# Refining a nanobody against an Arm DNA-binding domain

A phenylalanine on one of the target's helices lies beneath the nanobody's CDR2 loop, with a leucine beside it and basic side chains nearby. The target is an Arm DNA-binding domain-containing protein from Bacteroidota, possibly just one domain of it. Every structure and binding outcome here is a computational prediction, and none comes from an assay.

Target sequence: MLESSFGLTFFLKVPKKPKKMRFIYFRVTVDGIPKETSTKRKWDIERWNQETGRAIGTKEDARSINNFLESLSNKIANAKTDLISNDITVTTERVSSKNKP

Starting nanobody: QVQLVEYGGGSVQAGGYLRLSCVASGSISRIFYEGWYRQAPGKERELVASILSGFDAEYADSVKGRFTISRDNAKNTVYLQMNSLKPEDTAVYYCAAEEMFGDDELYWGQGTQVTVSS

The predicted pose of the binder on its target:
Amino acid sequence: MLESSFGLTFFLKVPKKPKKMRFIYFRVTVDGIPKETSTKRKWDIERWNQETGRAIGTKEDARSINNFLESLSNKIANAKTDLISNDITVTTERVSSKNKP
Amino acid sequence: QVQLVEYGGGSVQAGGYLRLSCVASGSISRIFYEGWYRQAPGKERELVASILSGFDAEYADSVKGRFTISRDNAKNTVYLQMNSLKPEDTAVYYCAAEEMFGDDELYWGQGTQVTVSS
């Protein structure tokens, strides 16, 4: 349990045709096994910082998307905590099930 | 497999209201995204309203302030309340859902016709 690893990263998915506006995805990694899901939000690659997994800048749209990403990160983290509290080994699939409303 | 069934379509005069329902069944535990789309004759299907699990709804500009999406978790049902309807809202309305980690595939309902007469 304490040795399980858990990672969460936001990133812009590379489209088949080059475009500035790309969909934001999140990747959940549990013990080295990644799974990805679209947030259904688009963002400009020139205004994205992949090291932080967040939008660049202080304009209203960047603040709004970063608030959304922070909120989503917290919900996913809480889902992991709930699975650990229920004495269940955390896996990517179990974390995904707990995120269901 | 997720199955989606829309209810509540019909004909109404301009200025009226309708409430659409989308009932989800099957393997619904991983549903993360739900949305209402519409397609008028000769036009592309467009997003009307959507909700990510536990987040604020998003709306197309053309329906903001008139339409409301909501979810009843106990009934696995998503609603679209449509107020102040206009003839340009006439379309087939589709419910869509996507599972978390489901390879970006949307499940679609069969659609329900909404017709708004002037």
């Amino acid at each position: 349990m304490l040795e399980s690893s858990f990672g969460l990263t936001f990133f812009l998915k590379v489209p088949k045709k080059p475009k500035k506006m790309r969909f934001i995805y999140f990747r959940v990694t549990v013990d080295g096994i990644p799974k990805e899901t679209s947030t259904k939000r688009k963002w400009d690659i020139e205004r994205w910082n992949q090291e932080t997994g967040r939008a660049i800048g202080t304009k209203e749209d960047a603040r709004s998307i970063n608030n959304f990403l922070e909120s989503l990160s917290n919900k996913i983290a809480n889902a992991k905590t709930d699975l650990i509290s229920n004495d269940i080994t955390v896996t990517t699939e179990r974390v995904s099930s707990k995120n269901k409303p | 497999q997720v199955q989606l069934v829309e209810y509540g379509g019909g004909s109404v005069q301009a200025g009226g209201y309708l409430r659409l329902s989308c009932v989800a069944s099957g393997s619904i535990s991983r549903i993360f995204y739900e949305g209402w789309y519409r397609q008028a004759p000769g036009k592309e299907r467009e997003l009307v309203a959507s909700i990510l699990s536990g987040f604020d709804a998003e709306y197309a500009d053309s329906v903001k302030g008139r339409f409301t999406i909501s979810r009843d978790n106990a009934k696995n049902t998503v609603y679209l309340q449509m107020n102040s309807l206009k003839p340009e809202d006439t379309a087939v309305y589709y419910c869509a859902a996507e599972e978390m980690f489901g390879d970006d595939e949307l499940y679609w309902g069969q659609g329900t016709q909404v017709t708004v007469s002037s």

Numbering is sequential along each chain, with no antibody scheme. All mutations are in the nanobody, and target residues are identified as such.

That phenylalanine is target F68. At the start, CDR2 covers it with L52 and F55, while E58 forms a salt bridge with target R41. In CDR1, F32 rests against target F26, T37 and L72, and Y33 against target K40. CDR3 runs along the target's strands, where F101 makes a backbone hydrogen bond to target T37. Each variant is built on the current lead, the best design so far, and compared with it.

## Variant 1

With G54->D and E58->Q in CDR2, plus G102->S and D103->G in CDR3, the nanobody is predicted to bind better. Q58 gives up the salt bridge to target R41, but the unchanged D56 takes it over and also settles against target F68. The arginine therefore keeps an acidic partner. The other new residues make no steady contact, so the source of the gain is unclear. All four mutations are carried forward.

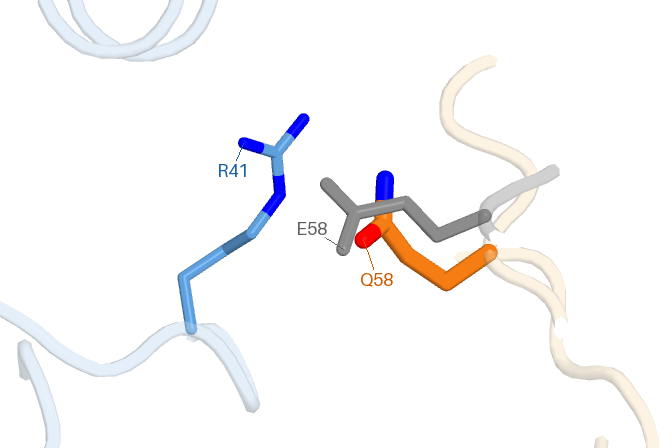
E58->Q beside target R41, with the old side chain in gray, the new one in orange and the target in blue. Only one of the repeated predictions is pictured each time, with dashes for its possible hydrogen bonds; some don't hold up in repeat predictions, and the text doesn't count them.

## Variant 2

L52->I in CDR2 and E98->L in CDR3 make predicted binding stronger. I52 stays on target F68 but leaves target T39, and L98 trades a salt bridge with target K40 for packing against target S38.

The pose shifts. F101 loses its packing with target F26, E36 and T37, while G103 gains backbone-to-backbone hydrogen bonds with target E36 and S38. This pairing along a strand may outweigh the lost contacts, though neither mutation can be credited alone. The variant becomes the current lead.

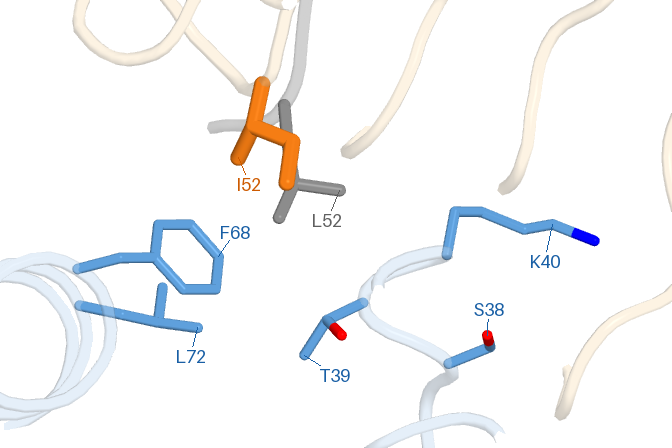
L52->I with target S38, T39, K40, F68 and L72.

## Variant 3

After L98->N and L106->W in CDR3, computed binding goes down sharply. In the lead, L98 lies against target S38 and L106 against target K40. The variant has no reliable docked structure, so any explanation must be inferred from those earlier contacts. Asparagine offers less nonpolar surface, and tryptophan may crowd the lysine. Both are dropped.

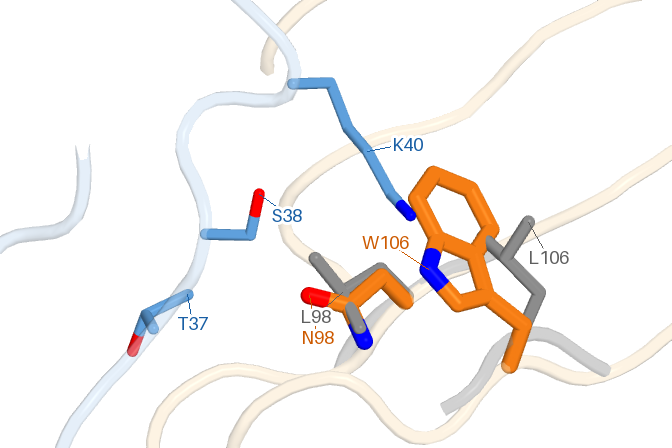
L106->W and L98->N laid onto the lead's pose, near target T37, S38 and K40.

## Variant 4

The variant carrying Y33->W in CDR1 and Q58->R in CDR2 is predicted to bind far worse. No convincing binding mode emerges. Y33 had packed against target K40, where a larger ring may not fit. Q58 had lain against target R41, so an arginine there would bring like charges together. The lead stands.

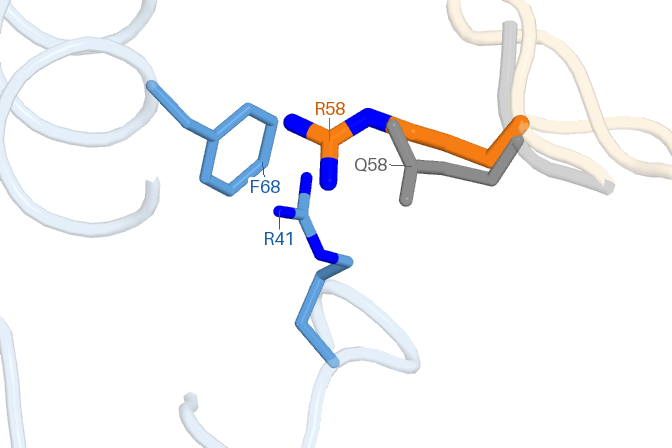
Q58->R laid onto the lead's pose, near target R41 and F68.

## Variant 5

F32->Y, I52->G and L106->V, one in each CDR, leave predicted binding much weaker. The model cannot place this nanobody with confidence. Tyrosine adds a hydroxyl where F32 nestles among target F26, T37 and L72, and burying it without a partner would be costly. Glycine removes the side chain that meets target F68, and valine shortens the reach toward target K40. None is kept.

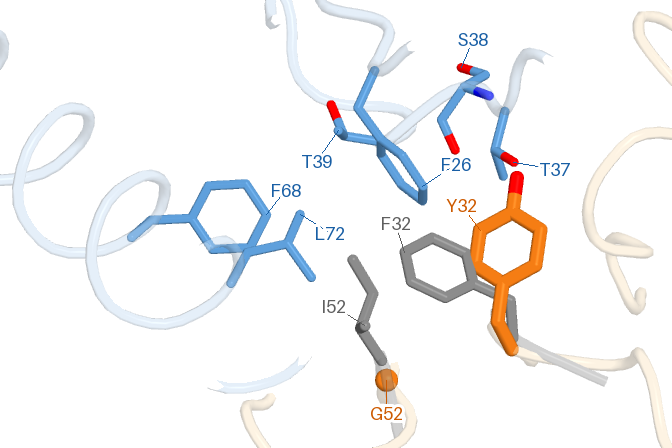
F32->Y and I52->G laid onto the lead's pose, with target F26, T37, S38, T39, F68 and L72.

## Variant 6

When F32->Y is combined with S53->G, F55->D and Q58->M in CDR2, predicted binding is greatly reduced. Again the placement is uncertain. F55 had spread across target F68, S71, L72 and K75, and a small charged aspartate is a poor substitute on that largely nonpolar helix face. S53 only grazed target K75, while Q58 lay against target R41. F32->Y has now appeared in two losses, but never alone. The lead is unchanged.

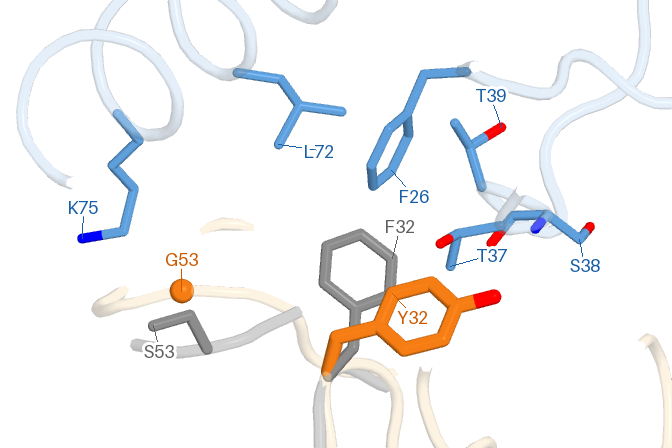
F32->Y and S53->G laid onto the lead's pose, with target F26, T37, S38, T39, L72 and K75.

## Variant 7

D56->F in CDR2 and G103->T in CDR3 send computed binding steeply down. No dependable complex is found. Phenylalanine might pack against target F68, but it cannot replace D56's salt bridge to target R41. Threonine adds a branched side chain where the G103 backbone pairs with target E36 and S38. Either could be responsible, and both are discarded.

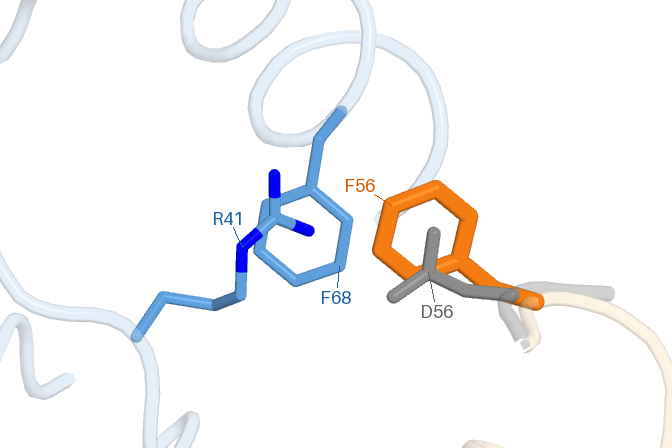
D56->F laid onto the lead's pose, near target R41 and F68.

## Variant 8

With M100->Q and F101->V in CDR3, predicted binding is far weaker. The variant lacks a trustworthy pose. In the lead, M100 touches target F26, and F101 lies on target V28 and K35 while its backbone bonds to target T37. Glutamine is more polar and valine much smaller, so the pair probably strips away useful hydrophobic contact. The lead keeps its original residues.

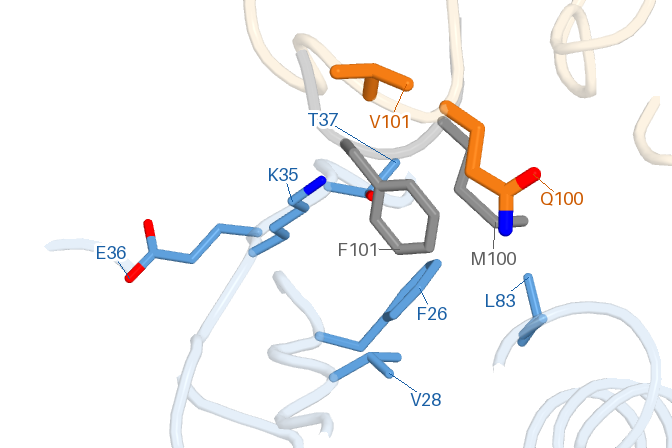
F101->V and M100->Q laid onto the lead's pose, with target F26, V28, K35, E36, T37 and L83.

## Variant 9

Rewriting CDR3 with S102->D, G103->L, D104->G and L106->I gives a design predicted to bind much worse. Its docking is unresolved. D102 would put a negative charge near target E36, and L103 adds bulk at the backbone pairing. G104 cannot make D104's side-chain hydrogen bond to target Y25, and I106 changes the shape presented to target K40. These effects cannot be separated, and the set is rejected.

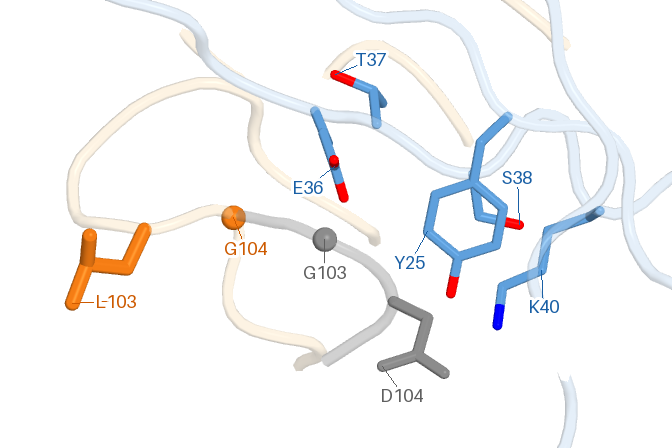
G103->L and D104->G laid onto the lead's pose, with target Y25, E36, T37, S38 and K40.

## Variant 10

For S53->L in CDR2 with E99->P in CDR3, predicted binding is improved. Serine only brushed target K75, whereas leucine packs against it, a reasonable match because much of a lysine side chain is hydrocarbon. Position 99 has only marginal contact with target T37 before and after. Proline might stiffen the loop, but the contacts do not show this. Both mutations join the current lead.

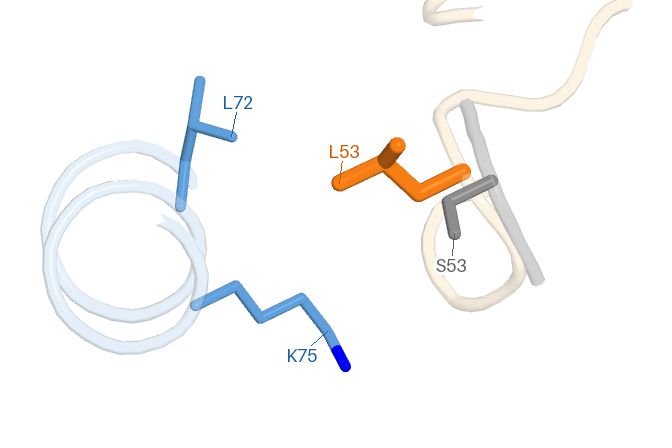
S53->L beside target L72 and K75.

## Variant 11

Y33->R in CDR1 and G103->M in CDR3 make computed binding go down a long way. The nanobody has no well-defined position on the target. Arginine replaces a ring that rested on target K40 with a charge that would repel it. Methionine again adds a side chain where glycine pairs with target E36 and S38. Neither is retained.

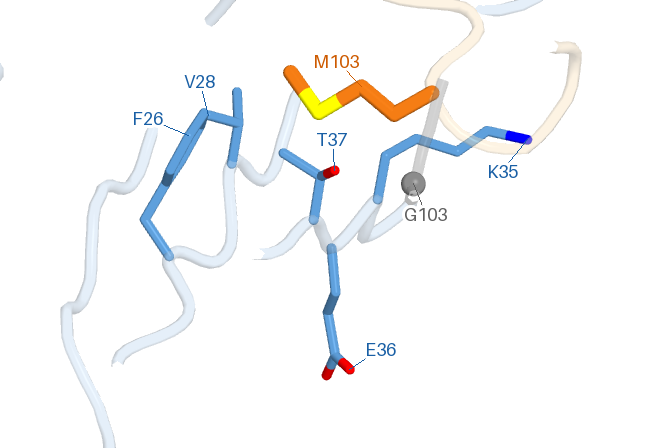
G103->M with target F26, V28, K35, E36 and T37.

## Variant 12

With E34->M in CDR1, A57->T in CDR2 and L106->E in CDR3, predicted binding is stronger. L106 had come to touch target K40 only lightly, and E106 forms a salt bridge with it. S102 also gains a backbone-to-backbone hydrogen bond with target E36. Positions 34 and 57 have no steady target contact before or after. The salt bridge is the most visible explanation, although it is not tested alone. This becomes the current lead.

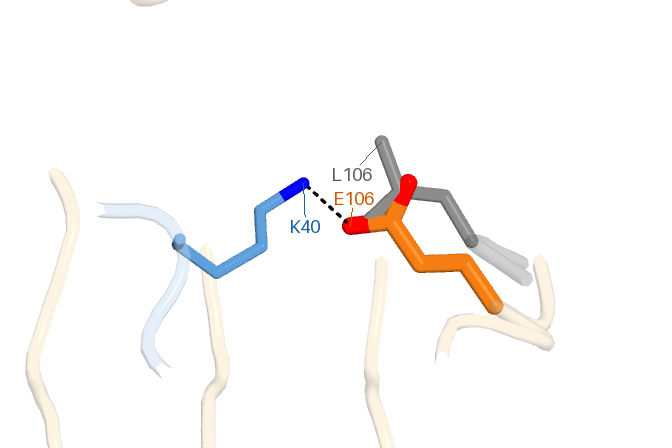
L106->E beside target K40.

## Variant 13

F32->L, F55->L, L98->I and S102->L span all three CDRs, and predicted binding is severely reduced. No credible pose remains. Leucine keeps positions 32 and 55 hydrophobic but offers less surface than the rings that meet target F26, F68 and L72. I98 changes the branching against target S38 and K40, and L102 may disturb the pairing with target E36. Hydrophobicity alone seems insufficient, and the lead stays.

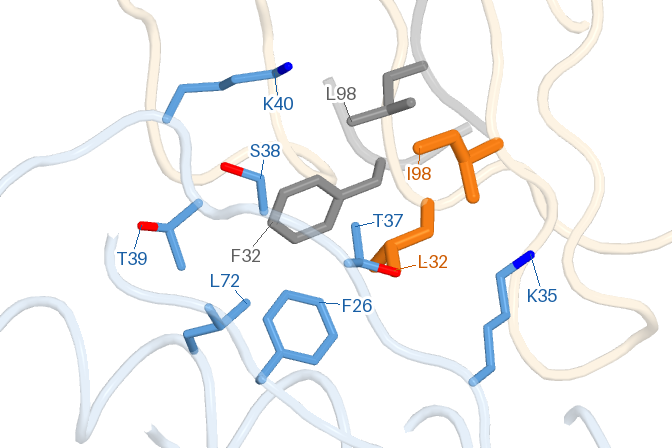
F32->L and L98->I with target F26, K35, T37, S38, T39, K40 and L72.

## Variant 14

I28->T in CDR1, together with the reversions I52->L and L98->E, is predicted to bind far worse. L52 regains target T39 and E98 regains its salt bridge with target K40. However, T28 loses the isoleucine's contact with target V90. F32 also leaves target T39, M100 leaves target F26, and S102 loses its hydrogen bond to target E36. A restored salt bridge apparently cannot offset these scattered losses, and the variant is set aside.

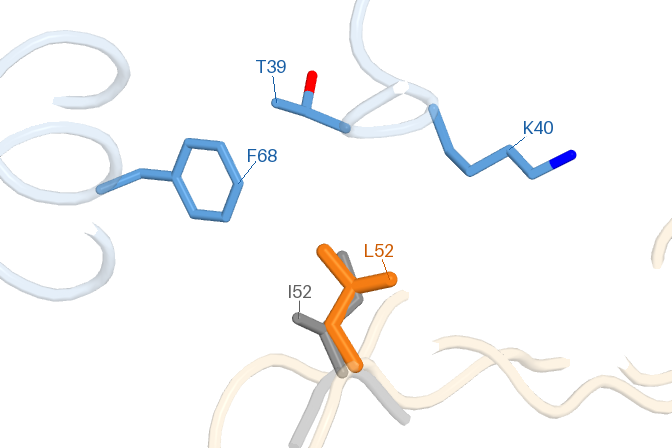
I52->L with target T39, K40 and F68.

## Variant 15

The reversions D54->G, Q58->E, S102->G and G103->D make predicted binding much weaker. The complex cannot be modelled with confidence. In the lead, D54 now forms a salt bridge with target K75, which glycine cannot make, and Q58 only skims target R41. Positions 102 and 103 pair with the strand, where D103 could sit unfavorably near target E36. Residues tolerated at the start seem not to suit the later design, so the lead is retained.

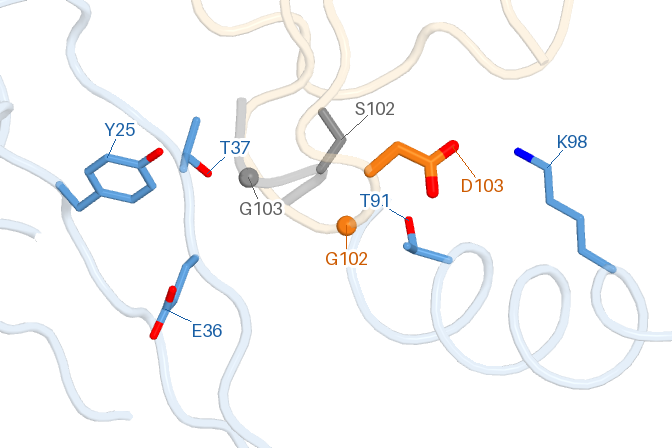
G103->D and S102->G laid onto the lead's pose, with target Y25, E36, T37, T91 and K98.

## Variant 16

With G103->S and Y107->H in CDR3, computed binding goes down heavily. S103 loses the backbone hydrogen bonds to target E36 and S38, and neighboring S102 loses its own to target E36. Position 107 has no steady target contact in either form, which points to position 103 without proving it. Even serine may deny the loop the close approach or backbone angles that glycine allows. Both mutations are dropped.

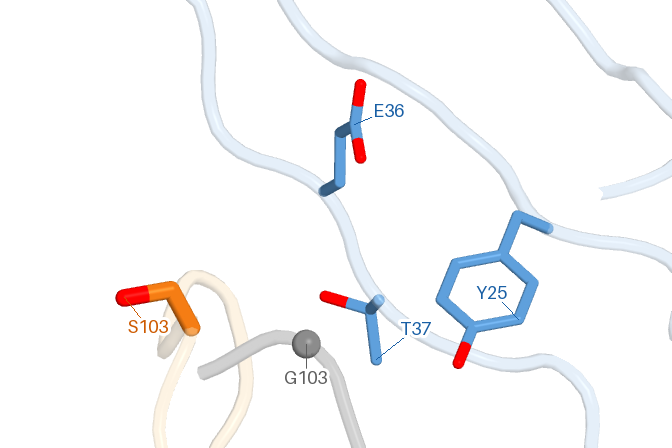
G103->S with target Y25, E36 and T37.

## The resulting design

The best design is variant 12, which accumulates the mutations of variants 1, 2, 10 and 12. It is predicted to bind far better than the starting nanobody, and its modelled interface is confident.

Final nanobody: QVQLVEYGGGSVQAGGYLRLSCVASGSISRIFYMGWYRQAPGKERELVASIILDFDTQYADSVKGRFTISRDNAKNTVYLQMNSLKPEDTAVYYCAALPMFSGDEEYWGQGTQVTVSS

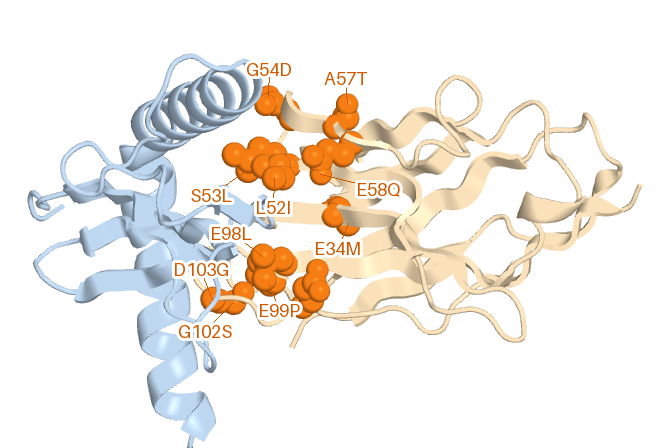
The final complex, with the target in pale blue, the nanobody in pale orange and side chains that differ from the start as orange spheres.

## What the predictions favor

Because mutations came in groups, these preferences are inferences. The predictions favor a hydrophobic core, with nanobody F32 against target F26 and L72, and I52 and F55 over target F68. M100 and F101 extend it to target V28, L83 and I88. At the edge, I28 meets target V90 and R30 forms a salt bridge with target D87.

They also favor a CDR3 backbone paired with target E36, T37 and S38 through positions 101 to 103. Glycine at 103 stands out, since every variant replacing it is predicted to bind far worse.

The target's basic residues are best matched by well-placed acids: nanobody D54 for target K75, D56 for target R41 and E106 for target K40. Nanobody Y33 and L98 supply packing against that last lysine. Placement appears to matter more than charge alone, as the acids at 58 and 98 are replaced in improved variants.

The predictions argue against shrinking the aromatic side chains at 32, 55 and 101, adding polarity to the core, facing target K40 or R41 with positive charge, and putting any side chain at 103.